# Ranking minibinder variants against phosphoribosylglycinamide formyltransferase

The target is phosphoribosylglycinamide formyltransferase: MTHRRPLRLVVLISGPGTNLQALIHAQHAGELDAEIQAVFSDHIDAQGLERARRADIDARYINPADYDDGAAFDAALAQEILVYDPDLVVLAGFMRILSPSFVETFAGRMLNIHPSLLPRFKGLDTHRRVLQAGERFHGATVHFVTKDMDGGPSVIQYRIQVRTKDTATSLKDRVSQGEHIVLPRAVAWFAEQRLSVNDGAVMLDGRQLMQPVLVEGEV

The starting minibinder: SLENIYYKYDGVVLQFMDYVEKGQDDEALGILDELYEKEKDVLDAIKELRVELADDDSKDAKALLKRADYYEELVEIAEDYVKEAVEEILQ

In silico complex, binder last:
Amino acid sequence: MTHRRPLRLVVLISGPGTNLQALIHAQHAGELDAEIQAVFSDHIDAQGLERARRADIDARYINPADYDDGAAFDAALAQEILVYDPDLVVLAGFMRILSPSFVETFAGRMLNIHPSLLPRFKGLDTHRRVLQAGERFHGATVHFVTKDMDGGPSVIQYRIQVRTKDTATSLKDRVSQGEHIVLPRAVAWFAEQRLSVNDGAVMLDGRQLMQPVLVEGEV
Amino acid sequence: SLENIYYKYDGVVLQFMDYVEKGQDDEALGILDELYEKEKDVLDAIKELRVELADDDSKDAKALLKRADYYEELVEIAEDYVKEAVEEILQ
Repeated sequence: MTHRRPLRLVVLISGPGTNLQALIHAQHAGELDAEIQAVFSDHIDAQGLERARRADIDARYINPADYDDGAAFDAALAQEILVYDPDLVVLAGFMRILSPSFVETFAGRMLNIHPSLLPRFKGLDTHRRVLQAGERFHGATVHFVTKDMDGGPSVIQYRIQVRTKDTATSLKDRVSQGEHIVLPRAVAWFAEQRLSVNDGAVMLDGRQLMQPVLVEGEV
Repeated sequence: SLENIYYKYDGVVLQFMDYVEKGQDDEALGILDELYEKEKDVLDAIKELRVELADDDSKDAKALLKRADYYEELVEIAEDYVKEAVEEILQ
């Protein structure tokens, strides 16, 4: 089905929002047929909220402490997001795990970026863990979000070789550069109606994607 | 529920990470008692759920147990991170 208006995005962040900034840049450069309607955060001081404000995007803070439990928080968050009528929700450094009912509300239209080559190194602190394990490769994965958090079907990966002298900080910076390439690309594919998920199968350009698209980073 | 118990734990871990990233070492060390308490709450809830559902072969029970396994793995990852961060602060 041909998209008649720019894709309506909502982006969730918890921190610096560098991936959000990459999406804002792509939108302004005409590289992304999408409009970011709002940015939500669970942290009042998240720099990503300031990035949204500077770009004239609604910046919304939702305080988890205002809710009796996680289900109540997730329900309130979902209701606030739905006010913006999003076509796609993007988790871009949003650190809280969302309930299955939240995920179902946005089934088939929620993407996350995770700083590892999933299914390896799920969870936090991936740059240090990759170094400690002596891995030769590292990267980031954009995937659809399903009830299996970080385990949903992968769309695109950025891969680099780990250098002998890499630290957690240098590796994080190198991976982040690739995140800023692959996340806008996946969102662009979705906005162009080239990307979808059906019953756990990722479709790209009318064909089932048997493994994520791989983008190799500079050595 | 297990999700709510994990949610409270996850919030304290995120706060700890924020303190460490900002170099607020005293604040990071100051919430360790709460962090370990919430960690115990999660692990106890997981243990309790596994006992309760040990003989339940239903689709719903299997899904809950798989979710519990995932939470346990995330707790182990966070525990290793916290240990490393504390060692660096105290060195």

All structures and binding outcomes here are computed predictions, with no assay behind them.

## Tyrosine in place of Glu3

Tyrosine in place of Glu3 on the binder moves predicted binding up from the start. The glutamate only grazes target Ser99. Tyrosine lies against the target's Gly70 and the stretch from Ile97 to Pro100, hydrogen bonding to Asp74 and the backbone of Ile97 and Ser99. Binder Asn4 also gains hydrogen bonds to target Asp69 and Ala71. A ring with a polar tip seems well suited to this mixed surface, and the mutation is kept.

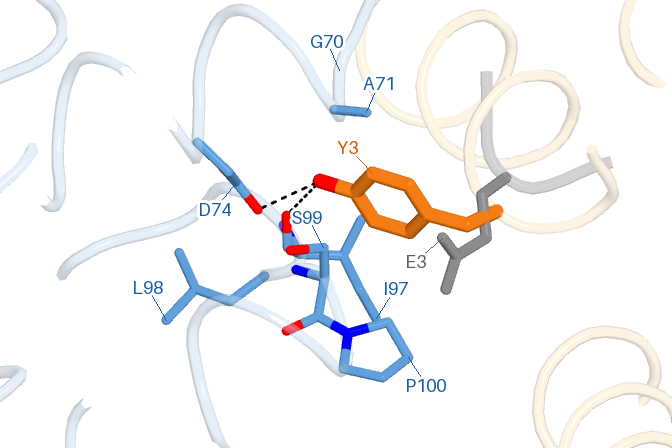
Tyrosine (orange) in place of binder Glu3 (gray), with target residues including Asp74, Ile97 and Ser99 in blue. The close-ups each come from a single predicted structure, whose polar contacts are dashed; the discussion ignores those that don't recur across predictions.

## Arginine in place of Tyr3

In the predictions, arginine in place of binder Tyr3 appears to compromise binding severely. No reliable bound arrangement emerges, so its contacts are unknown. Losing the ring and its hydrogen bonds is a plausible cause. Tyr3 stays.

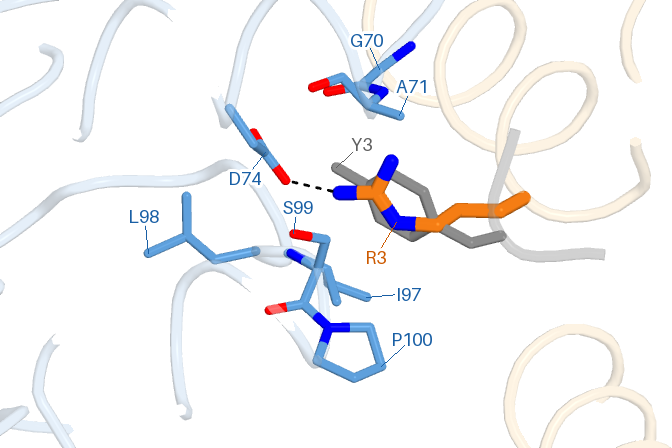
Arginine in place of binder Tyr3, with target Gly70, Asp74 and Ile97 to Pro100.

## Tyrosine in place of Ile77

Tyrosine in place of Ile77 in the binder is expected to lower affinity sharply. Isoleucine rests against target Leu124 and Arg129, whereas the tyrosine design cannot be placed with confidence. The ring may be too bulky, though there are no contacts to confirm it. Ile77 stays.

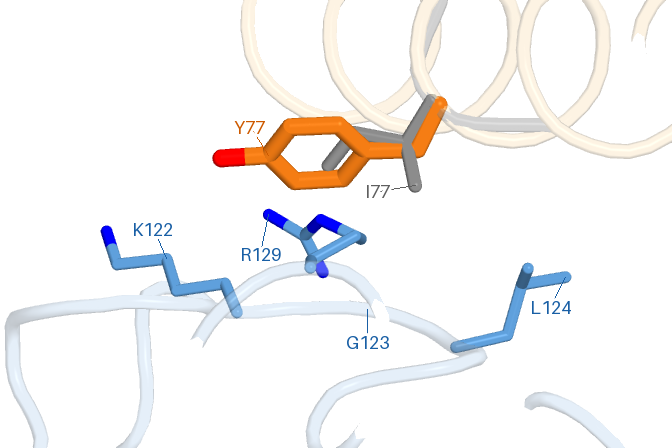
Tyrosine in place of binder Ile77, overlaid on the earlier design's pose beside target Leu124 and Arg129.

## Phenylalanine in place of Glu84

With phenylalanine in place of Glu84 on the binder, computed binding rises above the best design so far. Glutamate's hydrogen bond to target Gln132 gives way to a ring against target Arg128, which also gains a salt bridge with binder Asp80. Aromatic rings pair well with arginine's flat, charged end, so both contacts may help. Phe84 is carried forward.

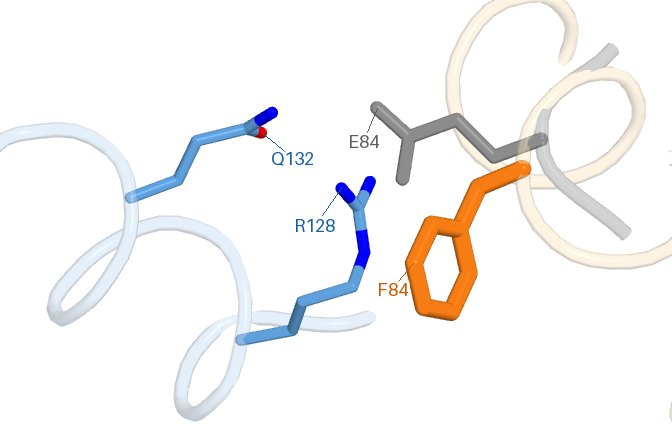
Phenylalanine in place of binder Glu84, with target Arg128 and Gln132.

## Threonine in place of Ala78

As modelled, threonine in place of binder Ala78 appears neutral. Threonine meets target Leu124, which alanine hardly reaches, but binder Ile77 loses its own contact with that leucine. The two changes may cancel, and Ala78 is retained.

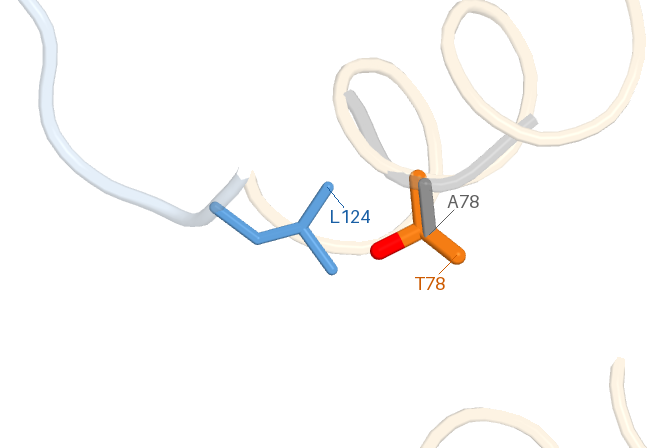
Threonine in place of binder Ala78, beside target Leu124.

## Glutamine in place of Tyr3

Glutamine in place of Tyr3 in the binder is expected to reduce affinity greatly. It only brushes target Asp74 and Leu98 to Pro100, making none of tyrosine's hydrogen bonds. Binder Asn4 also loses its bonds to target Asp69 and Ala71, and new contacts between binder Tyr7 and target Ile97 do not compensate. Polarity alone seems insufficient, so Tyr3 remains.

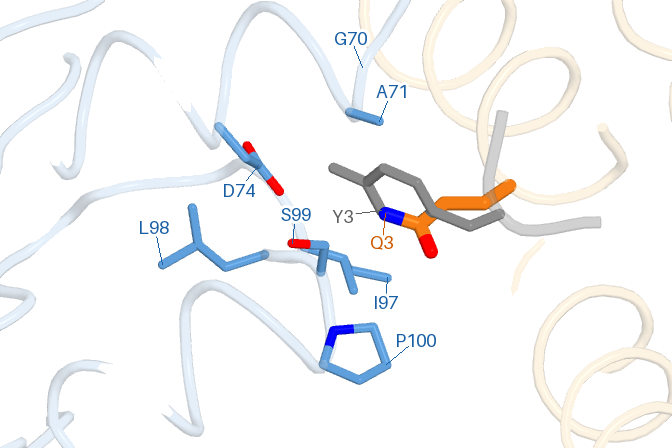
Glutamine in place of binder Tyr3, with target Asp74 and Ile97 to Pro100.

## Aspartate in place of Phe84

Aspartate in place of Phe84 on the binder takes predicted binding below the best design so far. It trades the ring's contact with target Arg128 for a salt bridge, while binder Asp80 loses its bridge to the same arginine. The charge pair seems merely to move, at the cost of the ring. Phe84 stays.

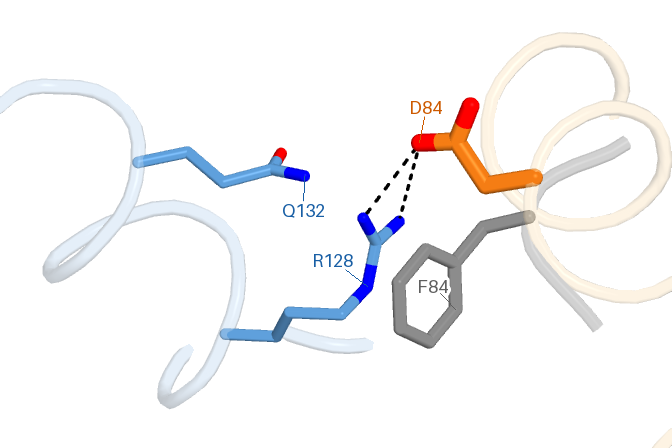
Aspartate in place of binder Phe84, with target Arg128 and Gln132.

## Tryptophan in place of Tyr7

In the calculations, tryptophan in place of binder Tyr7 appears to boost binding. Tyrosine touches target Gly70 and hydrogen bonds to Arg96. Tryptophan gives up that bond but spreads across the target's Pro64, Asp69, Gly70, Phe73 and Arg96. Covering more surface probably outweighs the lost bond. Nearby, binder Leu74 takes over from binder Tyr71 against target Ile97. Trp7 is kept.

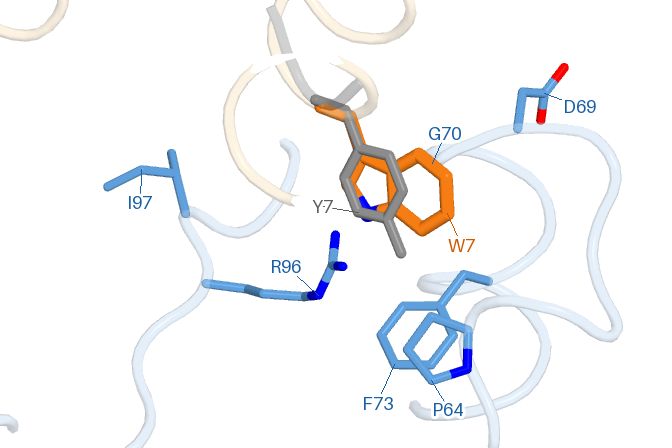
Tryptophan in place of binder Tyr7, with target Pro64, Asp69, Gly70, Phe73 and Arg96.

## Tyrosine in place of Leu14

Tyrosine in place of Leu14 in the binder is expected to leave affinity about the same. Leucine contacts target Met95 and Arg96, while tyrosine keeps only Met95. Target Ile97 loses binder Leu74 but picks up binder Trp7 and Asp10, which looks like a roughly even exchange. Leu14 remains.

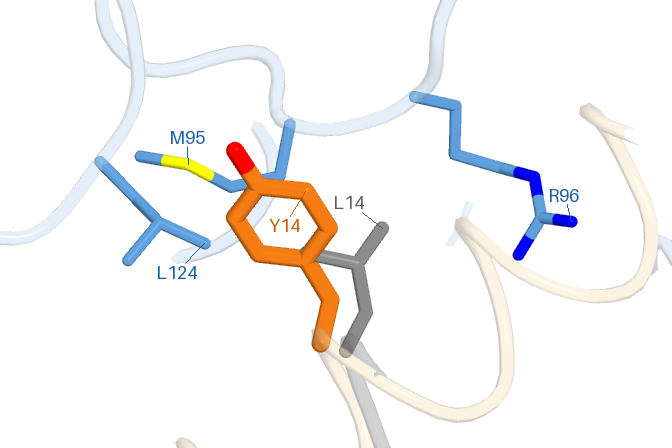
Tyrosine in place of binder Leu14, with target Met95, Arg96 and Leu124.

## Methionine in place of Tyr3

With methionine in place of Tyr3 on the binder, modelled binding falls relative to the best design so far. Methionine just skims target Pro100, and tyrosine's hydrogen bonds to target Asp74, Ile97 and Ser99 disappear. Binder Asn4 again loses its bonds to target Asp69 and Ala71. A flexible hydrophobic chain apparently cannot stand in for the ring and hydroxyl, so Tyr3 stays.

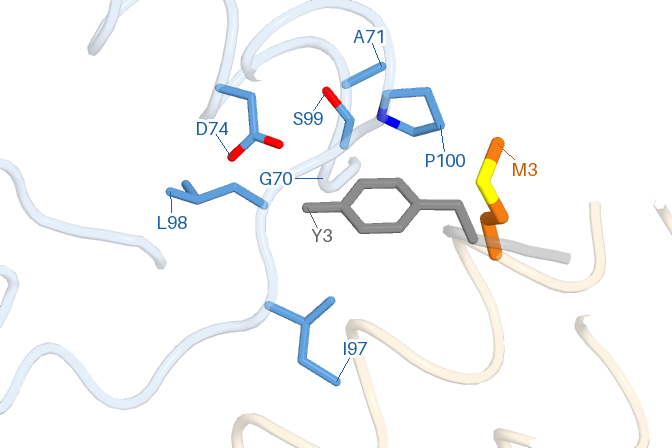
Methionine in place of binder Tyr3, with target Asp74, Ile97, Ser99 and Pro100.

## Tryptophan in place of Phe84

Tryptophan in place of binder Phe84 appears neutral in the predictions. Either ring leans on target Arg128, and no other contact changes. A single ring seems enough here, and Phe84 is retained.

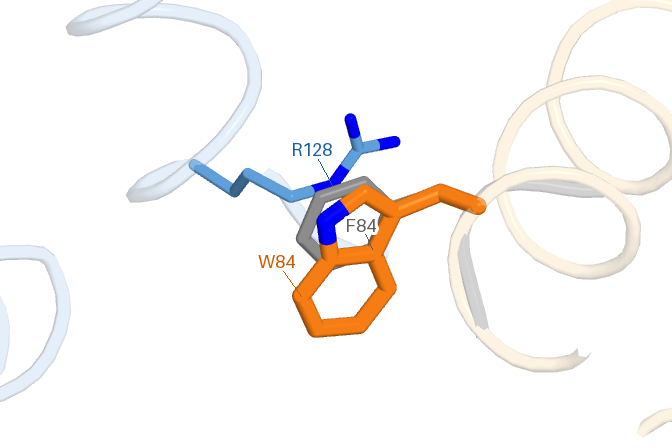
Tryptophan in place of binder Phe84, beside target Arg128.

## Methionine in place of Asn4

Methionine in place of Asn4 in the binder is expected to lower affinity steeply. Both touch target Asp69, but only asparagine hydrogen bonds to it and to the backbone of target Gly70 and Ala71. Backbone groups at the start of a helix often need polar partners, which probably explains the preference for an amide. Asn4 stays.

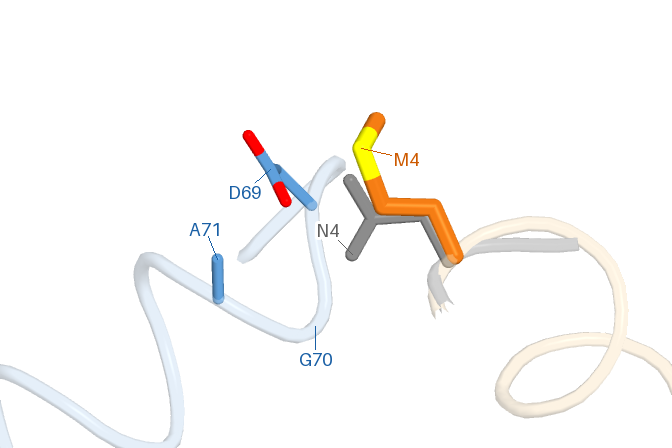
Methionine in place of binder Asn4, with target Asp69, Gly70 and Ala71.

## Histidine in place of Trp7

Histidine in place of Trp7 on the binder brings computed binding down from the best design so far. The smaller ring keeps target Gly70 but lets go of Pro64, Asp69, Phe73 and Arg96. Together with the tyrosine result, this suggests that ring area matters here. Trp7 remains.

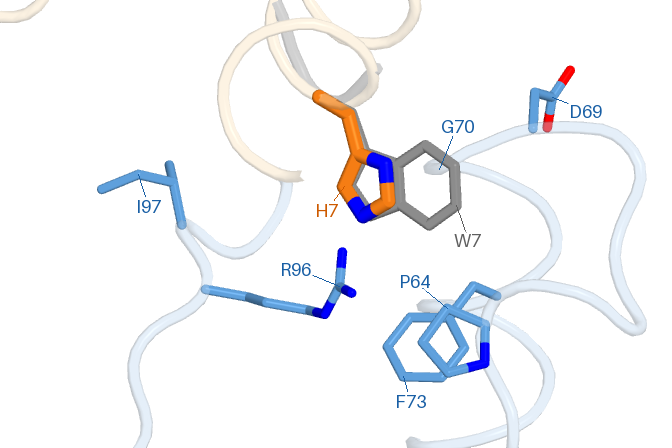
Histidine in place of binder Trp7, with target Pro64, Gly70, Phe73 and Arg96.

## Histidine in place of Lys66

As modelled, histidine in place of binder Lys66 appears to make little difference. Lysine has no lasting contact with the target. Histidine reaches target Asp150, but binder Met17 slips off target Leu124, perhaps offsetting any gain. Lys66 stays.

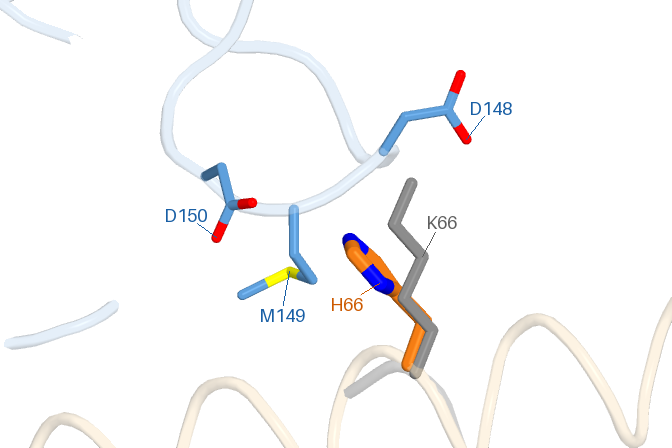
Histidine in place of binder Lys66, with target Asp148, Met149 and Asp150.

## Leucine in place of Ala78

Leucine in place of Ala78 in the binder is expected to cut affinity heavily. It presses on target Leu124, which alanine scarcely meets, and binder Ile77 loses its contact there. Threonine makes the same trade without penalty, so these contacts alone do not explain the drop. Leucine's greater bulk may crowd the interface. Ala78 is retained.

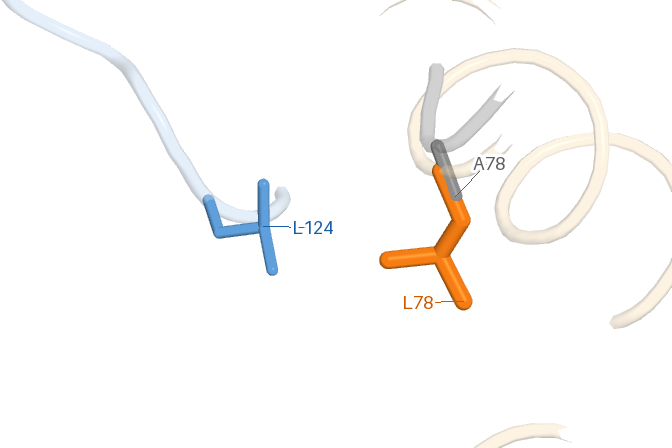
Leucine in place of binder Ala78, beside target Leu124.

## Glutamate in place of Ile77

With glutamate in place of Ile77 on the binder, predicted binding drops far below the best design so far. Glutamate still lies along target Arg129 and adds a salt bridge to it, but target Leu124 loses contact with both this position and binder Tyr81. An added charge pair seems a poor substitute for covering that leucine. Ile77 stays.

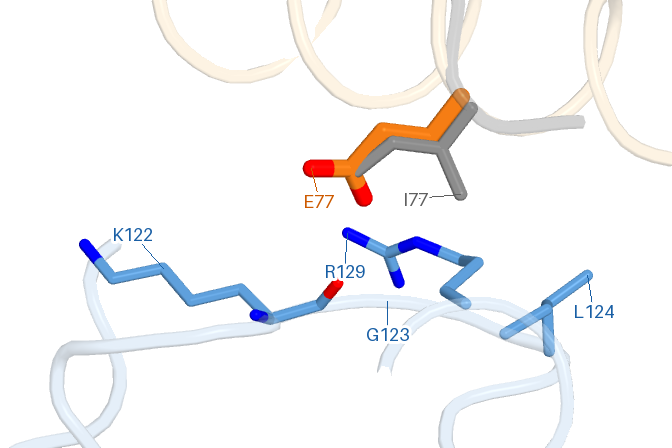
Glutamate in place of binder Ile77, with target Leu124 and Arg129.

## Tyrosine in place of Ile46

In the calculations, tyrosine in place of binder Ile46 appears neutral. This position is on the binder's second helix, whereas the first and third form the interface, and neither side chain holds a contact with the target. Ile46 remains.

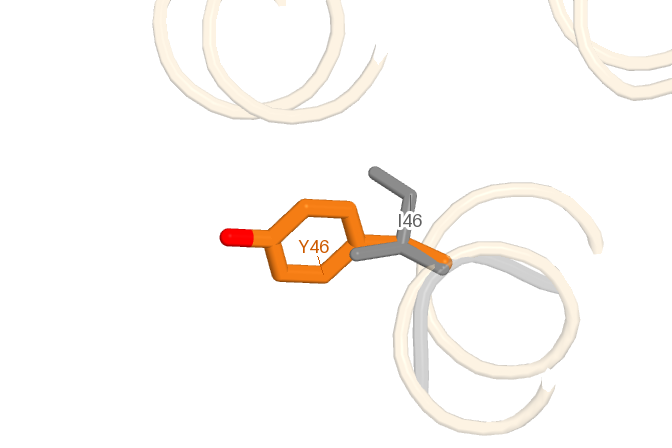
Tyrosine in place of binder Ile46, with no target residue near enough to show.

## The best design overall

The top-ranked design carries Tyr3, Trp7 and Phe84: SLYNIYWKYDGVVLQFMDYVEKGQDDEALGILDELYEKEKDVLDAIKELRVELADDDSKDAKALLKRADYYEELVEIAEDYVKFAVEEILQ

Its predicted binding is far better than the starting design's, and its interface is modelled with confidence.

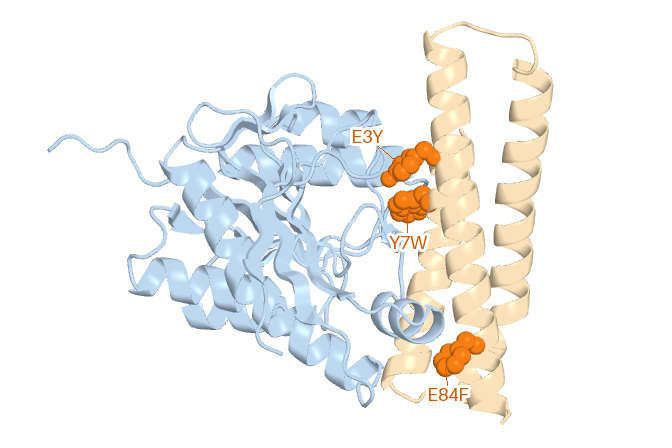
The final complex, with the target pale blue, the binder pale orange, and binder Tyr3, Trp7 and Phe84 as orange spheres.

## What this target wants from a binder

On the binder's first helix, the predictions favor tyrosine at position 3, combining a ring with hydrogen bonds to target Asp74 and the loop around Ile97. They favor asparagine at 4 for the polar groups of target Asp69 to Ala71, and a broad tryptophan at 7 for the patch around target Phe73 and Arg96.

On the third helix, they favor hydrophobic isoleucine at 77 against target Leu124, a small residue such as alanine or threonine at 78, and an aromatic ring at 84, which shares target Arg128 with binder Asp80.

The predictions argue against nonaromatic replacements at binder position 3, methionine at 4, smaller rings at 7, tyrosine at 77 and leucine at 78. Acidic residues at 77 and 84 fare worse even when they form salt bridges, and the mutations tried at 14, 46 and 66 bring no predicted gain.